# Side-chain changes in an antibody Fv against a bacterial PIN domain-containing protein

A surface that mixes hydrophobic side chains with carboxylates and exposed backbone poses a chemical problem: a binder must cover the nonpolar groups without depriving the polar ones of hydrogen bonds. The largely helical site examined here, on a bacterial PIN domain-containing protein, was such a surface.

Target sequence: MITFVDTNVLLDVFLPDPRWGEASKKLLDQAYAQGSLIINEIIYAELAPQFTGRSLLDDTLKVLGIRIVSLDLESAYGAGMKWKEYRKAGGTRNRVLADFLIAAHAKMHADRLLTRDRGFYKKYFSDIEIF

Starting Fv: VH: QVQLVQSGAEVKKPGASVKVSCKAFGYTFSINVIHWVRQAPGQGLEWVGWIVINNGDTKYAQKFQGRVTMTRDTSISTAYMELSRLRSDDTAVYYCARLQIALAEWVLDVWGQGTMVTVSS VL: DIQMTQSPSSVSASVGDRVTIACRASQDINNGVNWYQQRPGKAPQLLIYAASNLYSGVPSRFSGSGSGTDFTLTINSLQPEDFATYYCQQNYNSPLTFGGGTKLEIK

A model of the two together, with the target as the first chain:
């Protein structure tokens, strides 16, 4: 089983979040036990400000067993088209293109998405299993 | 409540090997990294290496490359450090410590009690 | 490898004094410094992470500061239980490296 991990779950672990930290750690452990964990460059960029240096970020991902899968143009195009549909349906500009890139990439390269932002992904990306 | 308990003191002759164990107790995630740090008598702390418990991946300080082997047994929550071809300057207390990733920082928040390894002819 | 240079190697002070311990990195390491306390016969214990953040349960008389290459641990109003050796440690790059230590002796 391949699980795409959203930034908010990883930040819950790293910060740590006093409310969500324990729940996110448990879900991450479950996902790791059931298969492999992946992220993309968007998640990597969102994590980067939390680390003192790139080597520490890279080593942290390595020790957590998280692989990086590169974003491709098919996923990026699909994300752009989904973002257009979202805005046409009255979606607010509070959702940035990055959210759609994450969802589209997870759909193409993973079996499910692990995120705390479950309502958004369930509502707008019904063809993705949310873990 | 997390605790690391190490094996007892060892006395070895030059050229021998020593294997130190480090057993974890309490709540632990399956994603876990154990660091080994040593301290010669009257001296400072020296990093030896780390092992990722769930997959066995290791990284060693260059000084120990070729003489140190770190292993684990996940079924009993135990990490091991083996140092071969011992020299008298390997006499030290060897500590295991848990890596905690907090605020995306690598910190060693839980330490074992230390294992004294004495190498003498 | 990143070298961490601590000074002084030892210091004597009285209860109630303010003590400052310095640590210098051989290159810019941003805020990638941890501070540890080691009491005689005990394993090291974490005090400060990311240069300035107090670890849980550490008394507020301890503080850390600095960024780049120069870092400082300060103990305000020294207490008898603060008799120990203090180590800085960089976590910017592997291998993790420690300073040589500063032994704090209480007069």
């Amino acid at each position: 089983m391949i699980t795409f991990v959203d930034t908010n779950v990883l930040l819950d672990v790293f910060l740590p979040d006093p409310r969500w930290g324990e729940a996110s750690k448990k879900l991450l452990d479950q996902a790791y036990a059931q298969g492999s964990l992946i992220i993309n460059e968007i998640i990597y960029a969102e994590l980067a400000p939390q680390f003192t240096g790139r080597s520490l970020l890279d080593d942290t991902l390595k020790v957590l067993g998280i692989r990086i899968v590169s974003l491709d143009l098919e996923s990026a195009y699909g994300a752009g088209m989904k973002w257009k549909e979202y805005r046409k349906a009255g979606g607010t500009r509070n959702r940035v293109l990055a959210d759609f890139l994450i969802a589209a990439h997870a759909k193409m390269h993973a079996d499910r998405l692990l995120t705390r932002d479950r309502g958004f992904y369930k509502k707008y990306f019904s063809d993705i299993e949310i873990f | 409540q997390v605790q690391l308990v190490q094996s007892g003191a060892e006395v070895k002759k030059p050229g021998a090997s020593v294997k130190v164990s480090c057993k974890a107790f309490g709540y632990t995630f399956s994603i876990n990294v154990i660091h080994w740090v040593r301290q010669a008598p009257g001296q400072g702390l020296e990093w030896v290496g780390w092992i990722v418990i769930n997959n066995g991946d290791t990284k060693y300080a260059q000084k120990f490359q070729g003489r140190v082997t770190m292993t684990r047994d996940t079924s009993i929550s135990t990490a091991y450090m083996e140092l071969s071809r011992l020299r008298s300057d390997d006499t030290a207390v060897y500590y295991c410590a848990r890596l905690q990733i907090a605020l995306a920082e690598w910190v060693l928040d839980v330490w074992g009690q230390g294992t004294m390894v004495t190498v003498s002819s | 490898d990143i070298q961490m240079t601590q000074s002084p190697s030892s210091v004597s002070a009285s209860v109630g004094d303010r003590v400052t311990i310095a640590c210098r990195a051989s290159q810019d390491i941003n805020n990638g410094v941890n501070w540890y306390q080691q009491r005689p016969g005990k394993a090291p214990q974490l005090l400060i992470y990311a240069a300035s953040n107090l670890y849980s349960g550490v008394p507020s008389r301890f503080s850390g500061s600095g960024s780049g290459t120069d870092f400082t641990l300060t103990i305000n109003s020294l207490q008898p239980e603060d008799f120990a050796t203090y180590y800085c440690q960089q976590n910017y790059n592997s291998p993790l490296t420690f300073g040589g230590g500063t032994k704090l002796e209480i007069k």

All structures and binding effects were predicted computationally, and none was measured. Numbering ran sequentially along each chain, with binder residues marked heavy or light. Each candidate was built on and compared with the baseline, the best design up to that point.

## Heavy L103Y and A104N

Heavy L103 and A104, in CDR-H3, both made backbone hydrogen bonds with target F14, and the alanine also lay against target Q50 and F51. Changing them to tyrosine and asparagine ranked far lower. No reliable pose emerged. The larger side chains may have crowded the backbone pairing, although neither was tested alone.

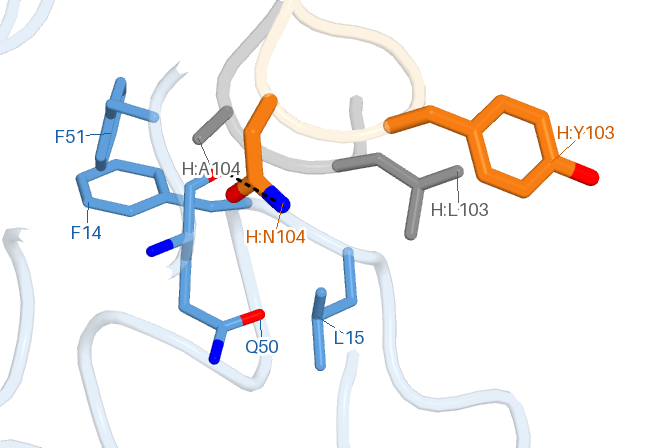
Heavy L103Y and A104N, with old side chains in gray, new ones in orange and target F14, L15, Q50 and F51 in blue. These views use one predicted model apiece and draw its polar contacts as dashes; the text follows the consensus of the predictions, so the two can differ.

## Heavy S30T

Heavy S30, a CDR-H1 residue hydrogen-bonded to target D29, became threonine. The ranking was essentially unchanged, and serine stayed. Threonine rested against the aspartate without the bond, apparently an even trade.

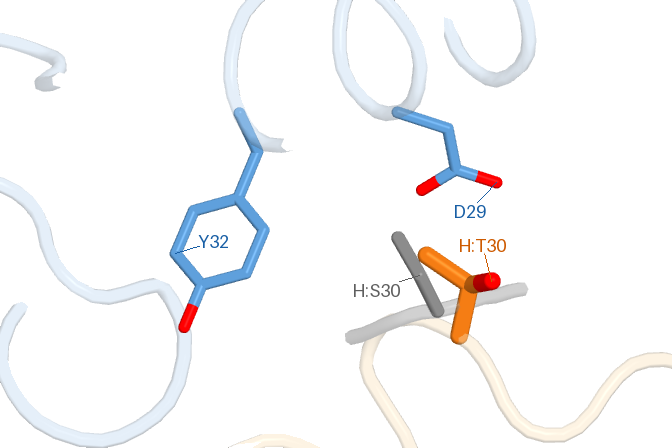
Heavy S30T with target D29 and Y32.

## Heavy N54R

In CDR-H2, arginine replaced heavy N54, which had packed against target Y32 and hydrogen-bonded to it. This candidate ranked higher and became the baseline. Arginine kept only the packing, while heavy L103 gained a backbone hydrogen bond with target L15. A long side chain along the aromatic ring may have seated the Fv more favorably.

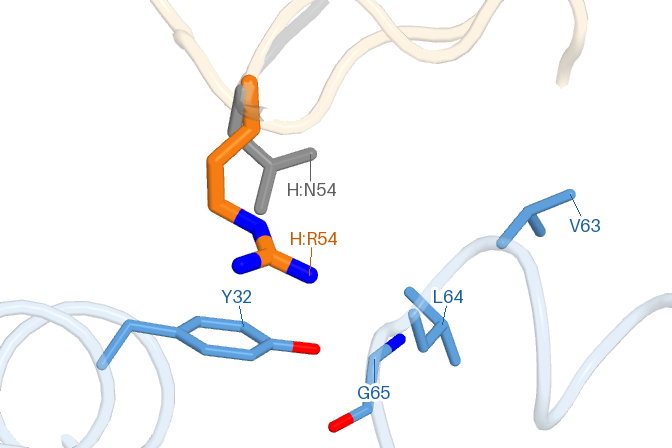
Heavy N54R with target Y32, V63 and L64.

## Heavy W106K and light N93Y

Heavy W106 in CDR-H3 covered target L56, D59, T60 and V63 and hydrogen-bonded to the threonine, whereas light N93 in CDR-L3 only grazed target S55. With lysine and tyrosine in their places, the candidate greatly underperformed in silico. It could not be placed confidently on the target. Loss of the broad indole was the likelier cause, though the pair left this unproven.

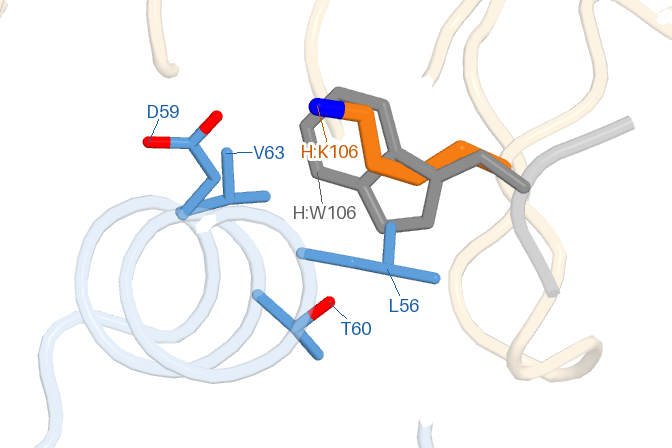
Heavy W106K with target L56, D59, T60 and V63.

## Heavy I101L

Heavy I101, which lay against target F14 from CDR-H3, was changed to its isomer leucine. The change was computed to be unfavorable. Leucine merely brushed target F14 and L64, and heavy L103 lost both backbone bonds. Isoleucine's β-branched shape probably helped hold the loop in register.

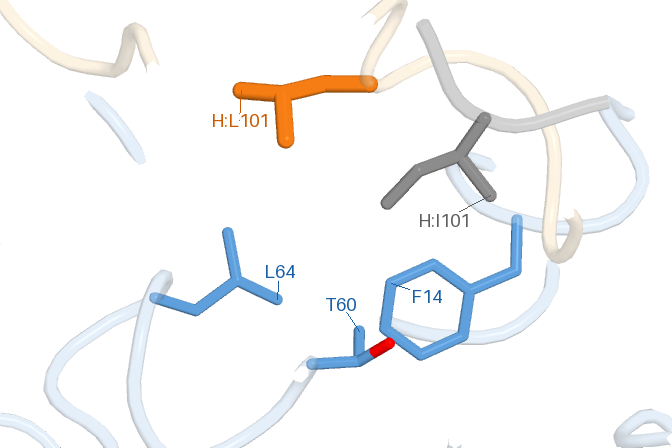
Heavy I101L with target F14, T60 and L64.

## Heavy W50V and W106F

Valine replaced heavy W50, which met target K62 and V63 from CDR-H2, and phenylalanine replaced heavy W106, over target L56, D59, T60 and V63. The candidate ranked far lower. No dependable pose was obtained. Both changes reduced nonpolar surface, and phenylalanine lacks a hydrogen-bond donor, so either could have been responsible.

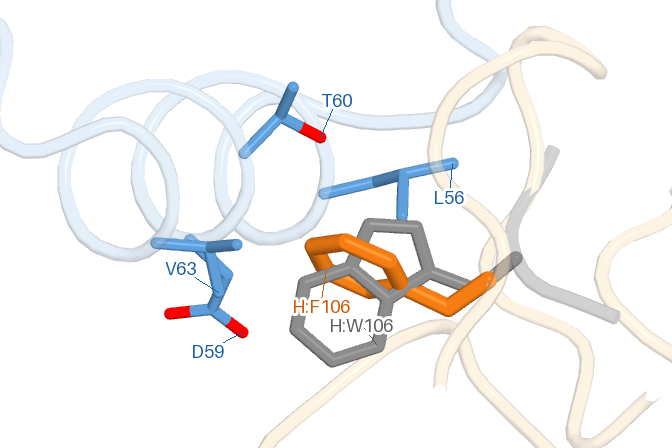
Heavy W106F with target L56, D59, T60 and V63.

## Heavy A102V and light Y92R

Heavy A102, at the fringe of target F14 and L15, became valine, and light Y92, resting on target T52 and G53, became arginine. The pair was computed to be neutral and was not retained. Valine added a faint contact with target P16, while arginine preserved the packing and bonded to the backbone of target T52. Its long side chain may have stood in for the ring.

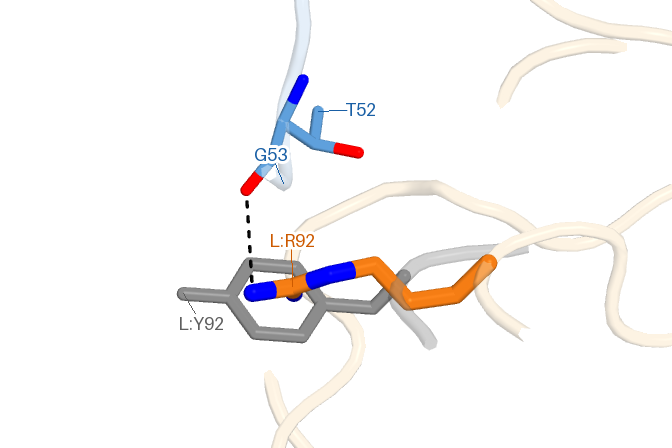
Light Y92R with target T52 and G53.

## Heavy S30T and E105R

In this baseline heavy S30 had no persistent target contact, and heavy E105 only skimmed target T52 and L56. Threonine and arginine at these positions outperformed the baseline in silico and were carried forward. Threonine packed against target L28 and D29, bonding to the latter through both backbone and side chain. Arginine lay against target T52 and bonded to the backbone of target Q50, plausibly supplying a donor that glutamate lacked. Heavy S30T had been neutral alone, but on another baseline and with other contacts, so the credit could not be divided.

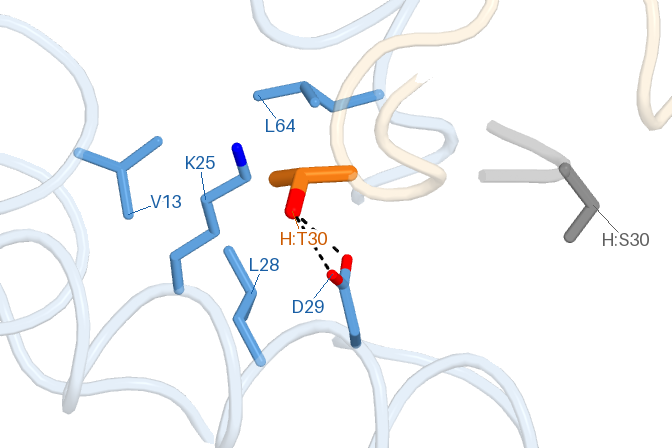
Heavy S30T with target K25, L28 and D29, the old binder superimposed on the new pose.

## Heavy I31F and L99I

Phenylalanine replaced heavy I31, which contacted target L64, and isoleucine replaced heavy L99, which scarcely reached target V63. Together they were computed to be strongly unfavorable. The ring added contacts with target K25 and D29, while heavy I99 made no lasting contact. Heavy I101 shifted from target F14 to V63, and heavy L103 lost its bond with target L15, suggesting that one or both changes had displaced CDR-H3.

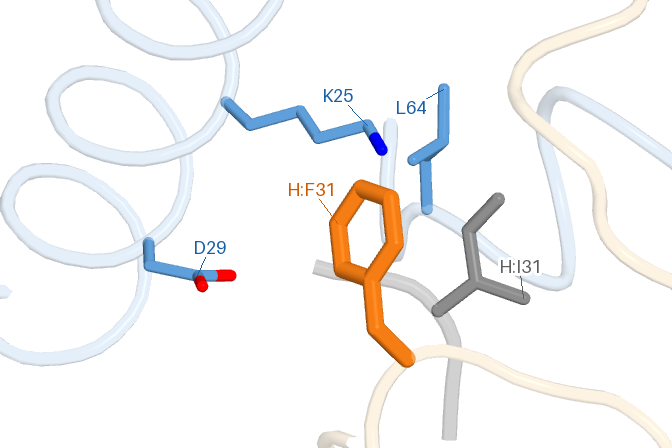
Heavy I31F with target K25, D29 and L64.

## Heavy A102L and light S94G

Heavy A102, still grazing target F14 and L15, became leucine, and light S94, hydrogen-bonded to target D59, became glycine. The candidate ranked higher and replaced the baseline. Leucine touched target F14, L15 and P16 only lightly, and glycine lost the bond, keeping marginal contact with target S55 and D59. These contacts did not explain the gain.

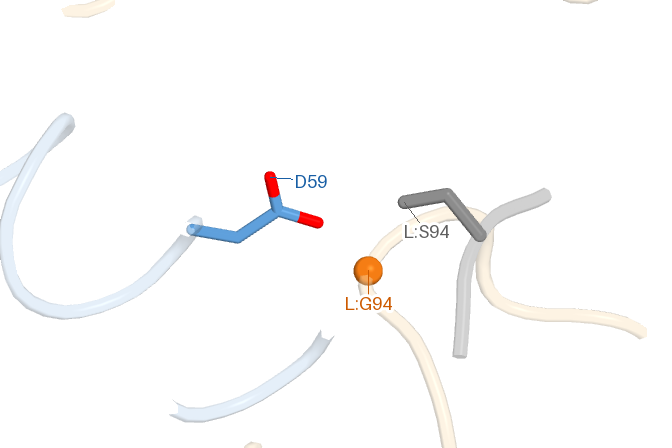
Light S94G with target D59.

## Light G94S

Light G94, in slight contact with target S55 and D59, was returned to serine. The ranking hardly moved, so glycine remained. Serine made the same slight contacts without recovering its hydrogen bond. This reversion pointed to heavy A102L as the likely source of the preceding gain.

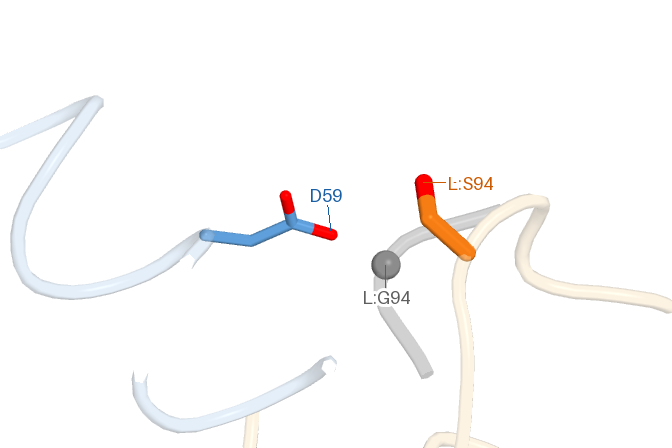
Light G94S with target D59.

## Heavy R54K and light N93D

Lysine replaced heavy R54, which lay on target Y32, and aspartate replaced light N93, which brushed target S55. The candidate ranked about level with the baseline and was set aside. Both contacts persisted, suggesting that either long cationic side chain suited the tyrosine.

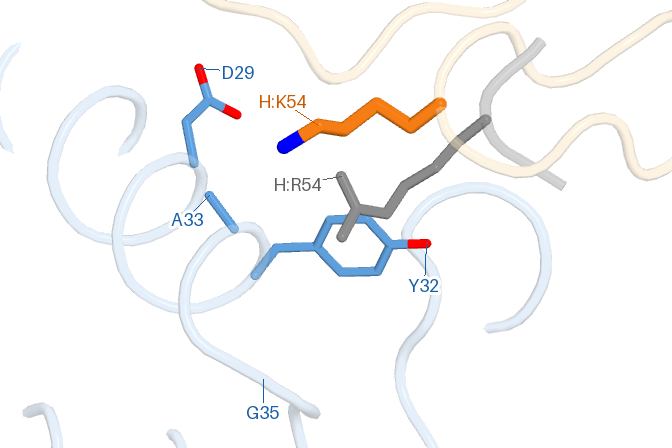
Heavy R54K with target D29, Y32 and A33.

## Heavy I101S and light G94N

Heavy I101, packed against target F14, became serine, and light G94, at the edge of target S55 and D59, became asparagine. This pair underperformed in silico by a wide margin. Serine bonded to the backbone of target V13, asparagine to target D59, and light N91 to target T52. However, heavy L103 lost both backbone bonds and heavy R105 no longer packed against target T52. The resemblance to heavy I101L implicated the loss of isoleucine, which new polar contacts apparently could not offset.

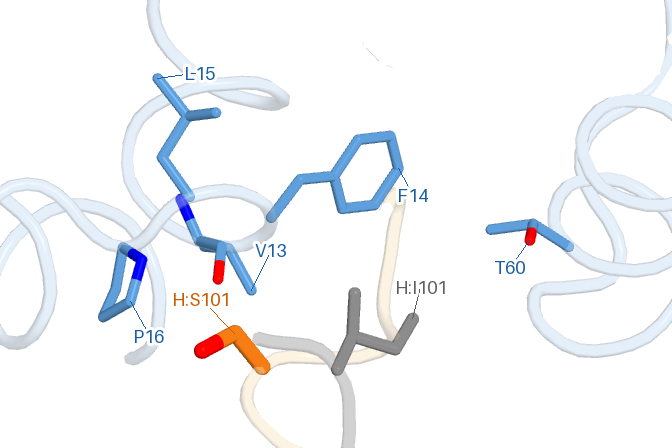
Heavy I101S with target V13, F14 and L15.

## Heavy A104G and light N93D

Heavy A104, backbone-bonded to target F14 and nestled against target Q50 and F51, became glycine, while light N93, grazing target S55, became aspartate. The candidate ranked lower. Glycine kept the bond but lost the packing, and aspartate still grazed target S55. Elsewhere, light N30 lost its packing against target T52, and heavy R54 gained a bond to the backbone of target V63. Since light N93D had appeared in a neutral pair, the missing methyl group was the more probable cause.

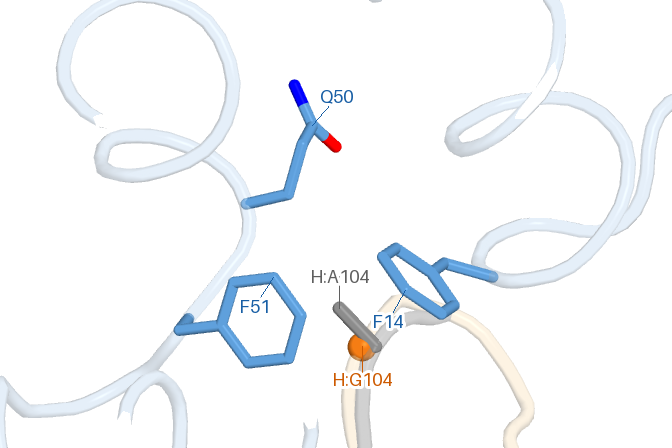
Heavy A104G with target F14, Q50 and F51.

## Heavy S30T, N54R, A102L and E105R with light S94G

The best design carried these five changes. It ranked far higher than the start, and its interface was predicted with confidence.

Final Fv: VH: QVQLVQSGAEVKKPGASVKVSCKAFGYTFTINVIHWVRQAPGQGLEWVGWIVIRNGDTKYAQKFQGRVTMTRDTSISTAYMELSRLRSDDTAVYYCARLQILLARWVLDVWGQGTMVTVSS VL: DIQMTQSPSSVSASVGDRVTIACRASQDINNGVNWYQQRPGKAPQLLIYAASNLYSGVPSRFSGSGSGTDFTLTINSLQPEDFATYYCQQNYNGPLTFGGGTKLEIK

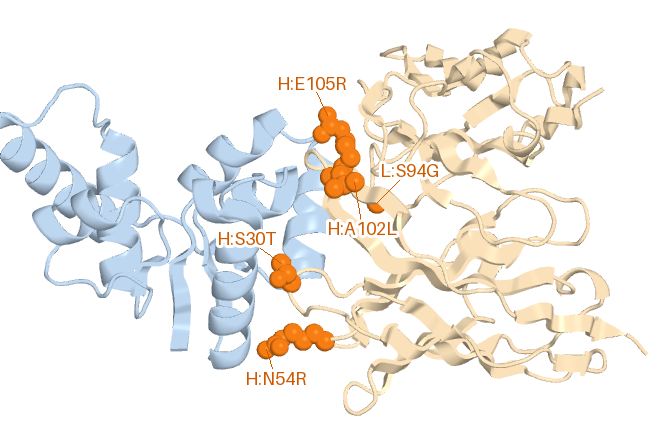
The final complex, with the target in pale blue, the binder in pale orange and side chains differing from the start as orange spheres.

The predictions favored a CDR-H3 whose backbone paired with target F14 and L15 through heavy L103 and A104, supported by isoleucine at heavy 101 and, probably, a methyl-sized side chain at heavy 104. They also favored broad aromatic cover around target V63 from heavy W50 and W106, the latter bonding to target T60. Around this core, higher-ranked designs had a long cation at heavy 54, leucine at heavy 102, and the hydrogen-bond donors threonine and arginine at heavy 30 and 105. Light 92, 93 and 94 appeared more tolerant. The changes to avoid, by these predictions, were those that shrank the tryptophans, enlarged heavy 103 and 104 together, or unsettled the CDR-H3 backbone pairing, even when they added contacts elsewhere.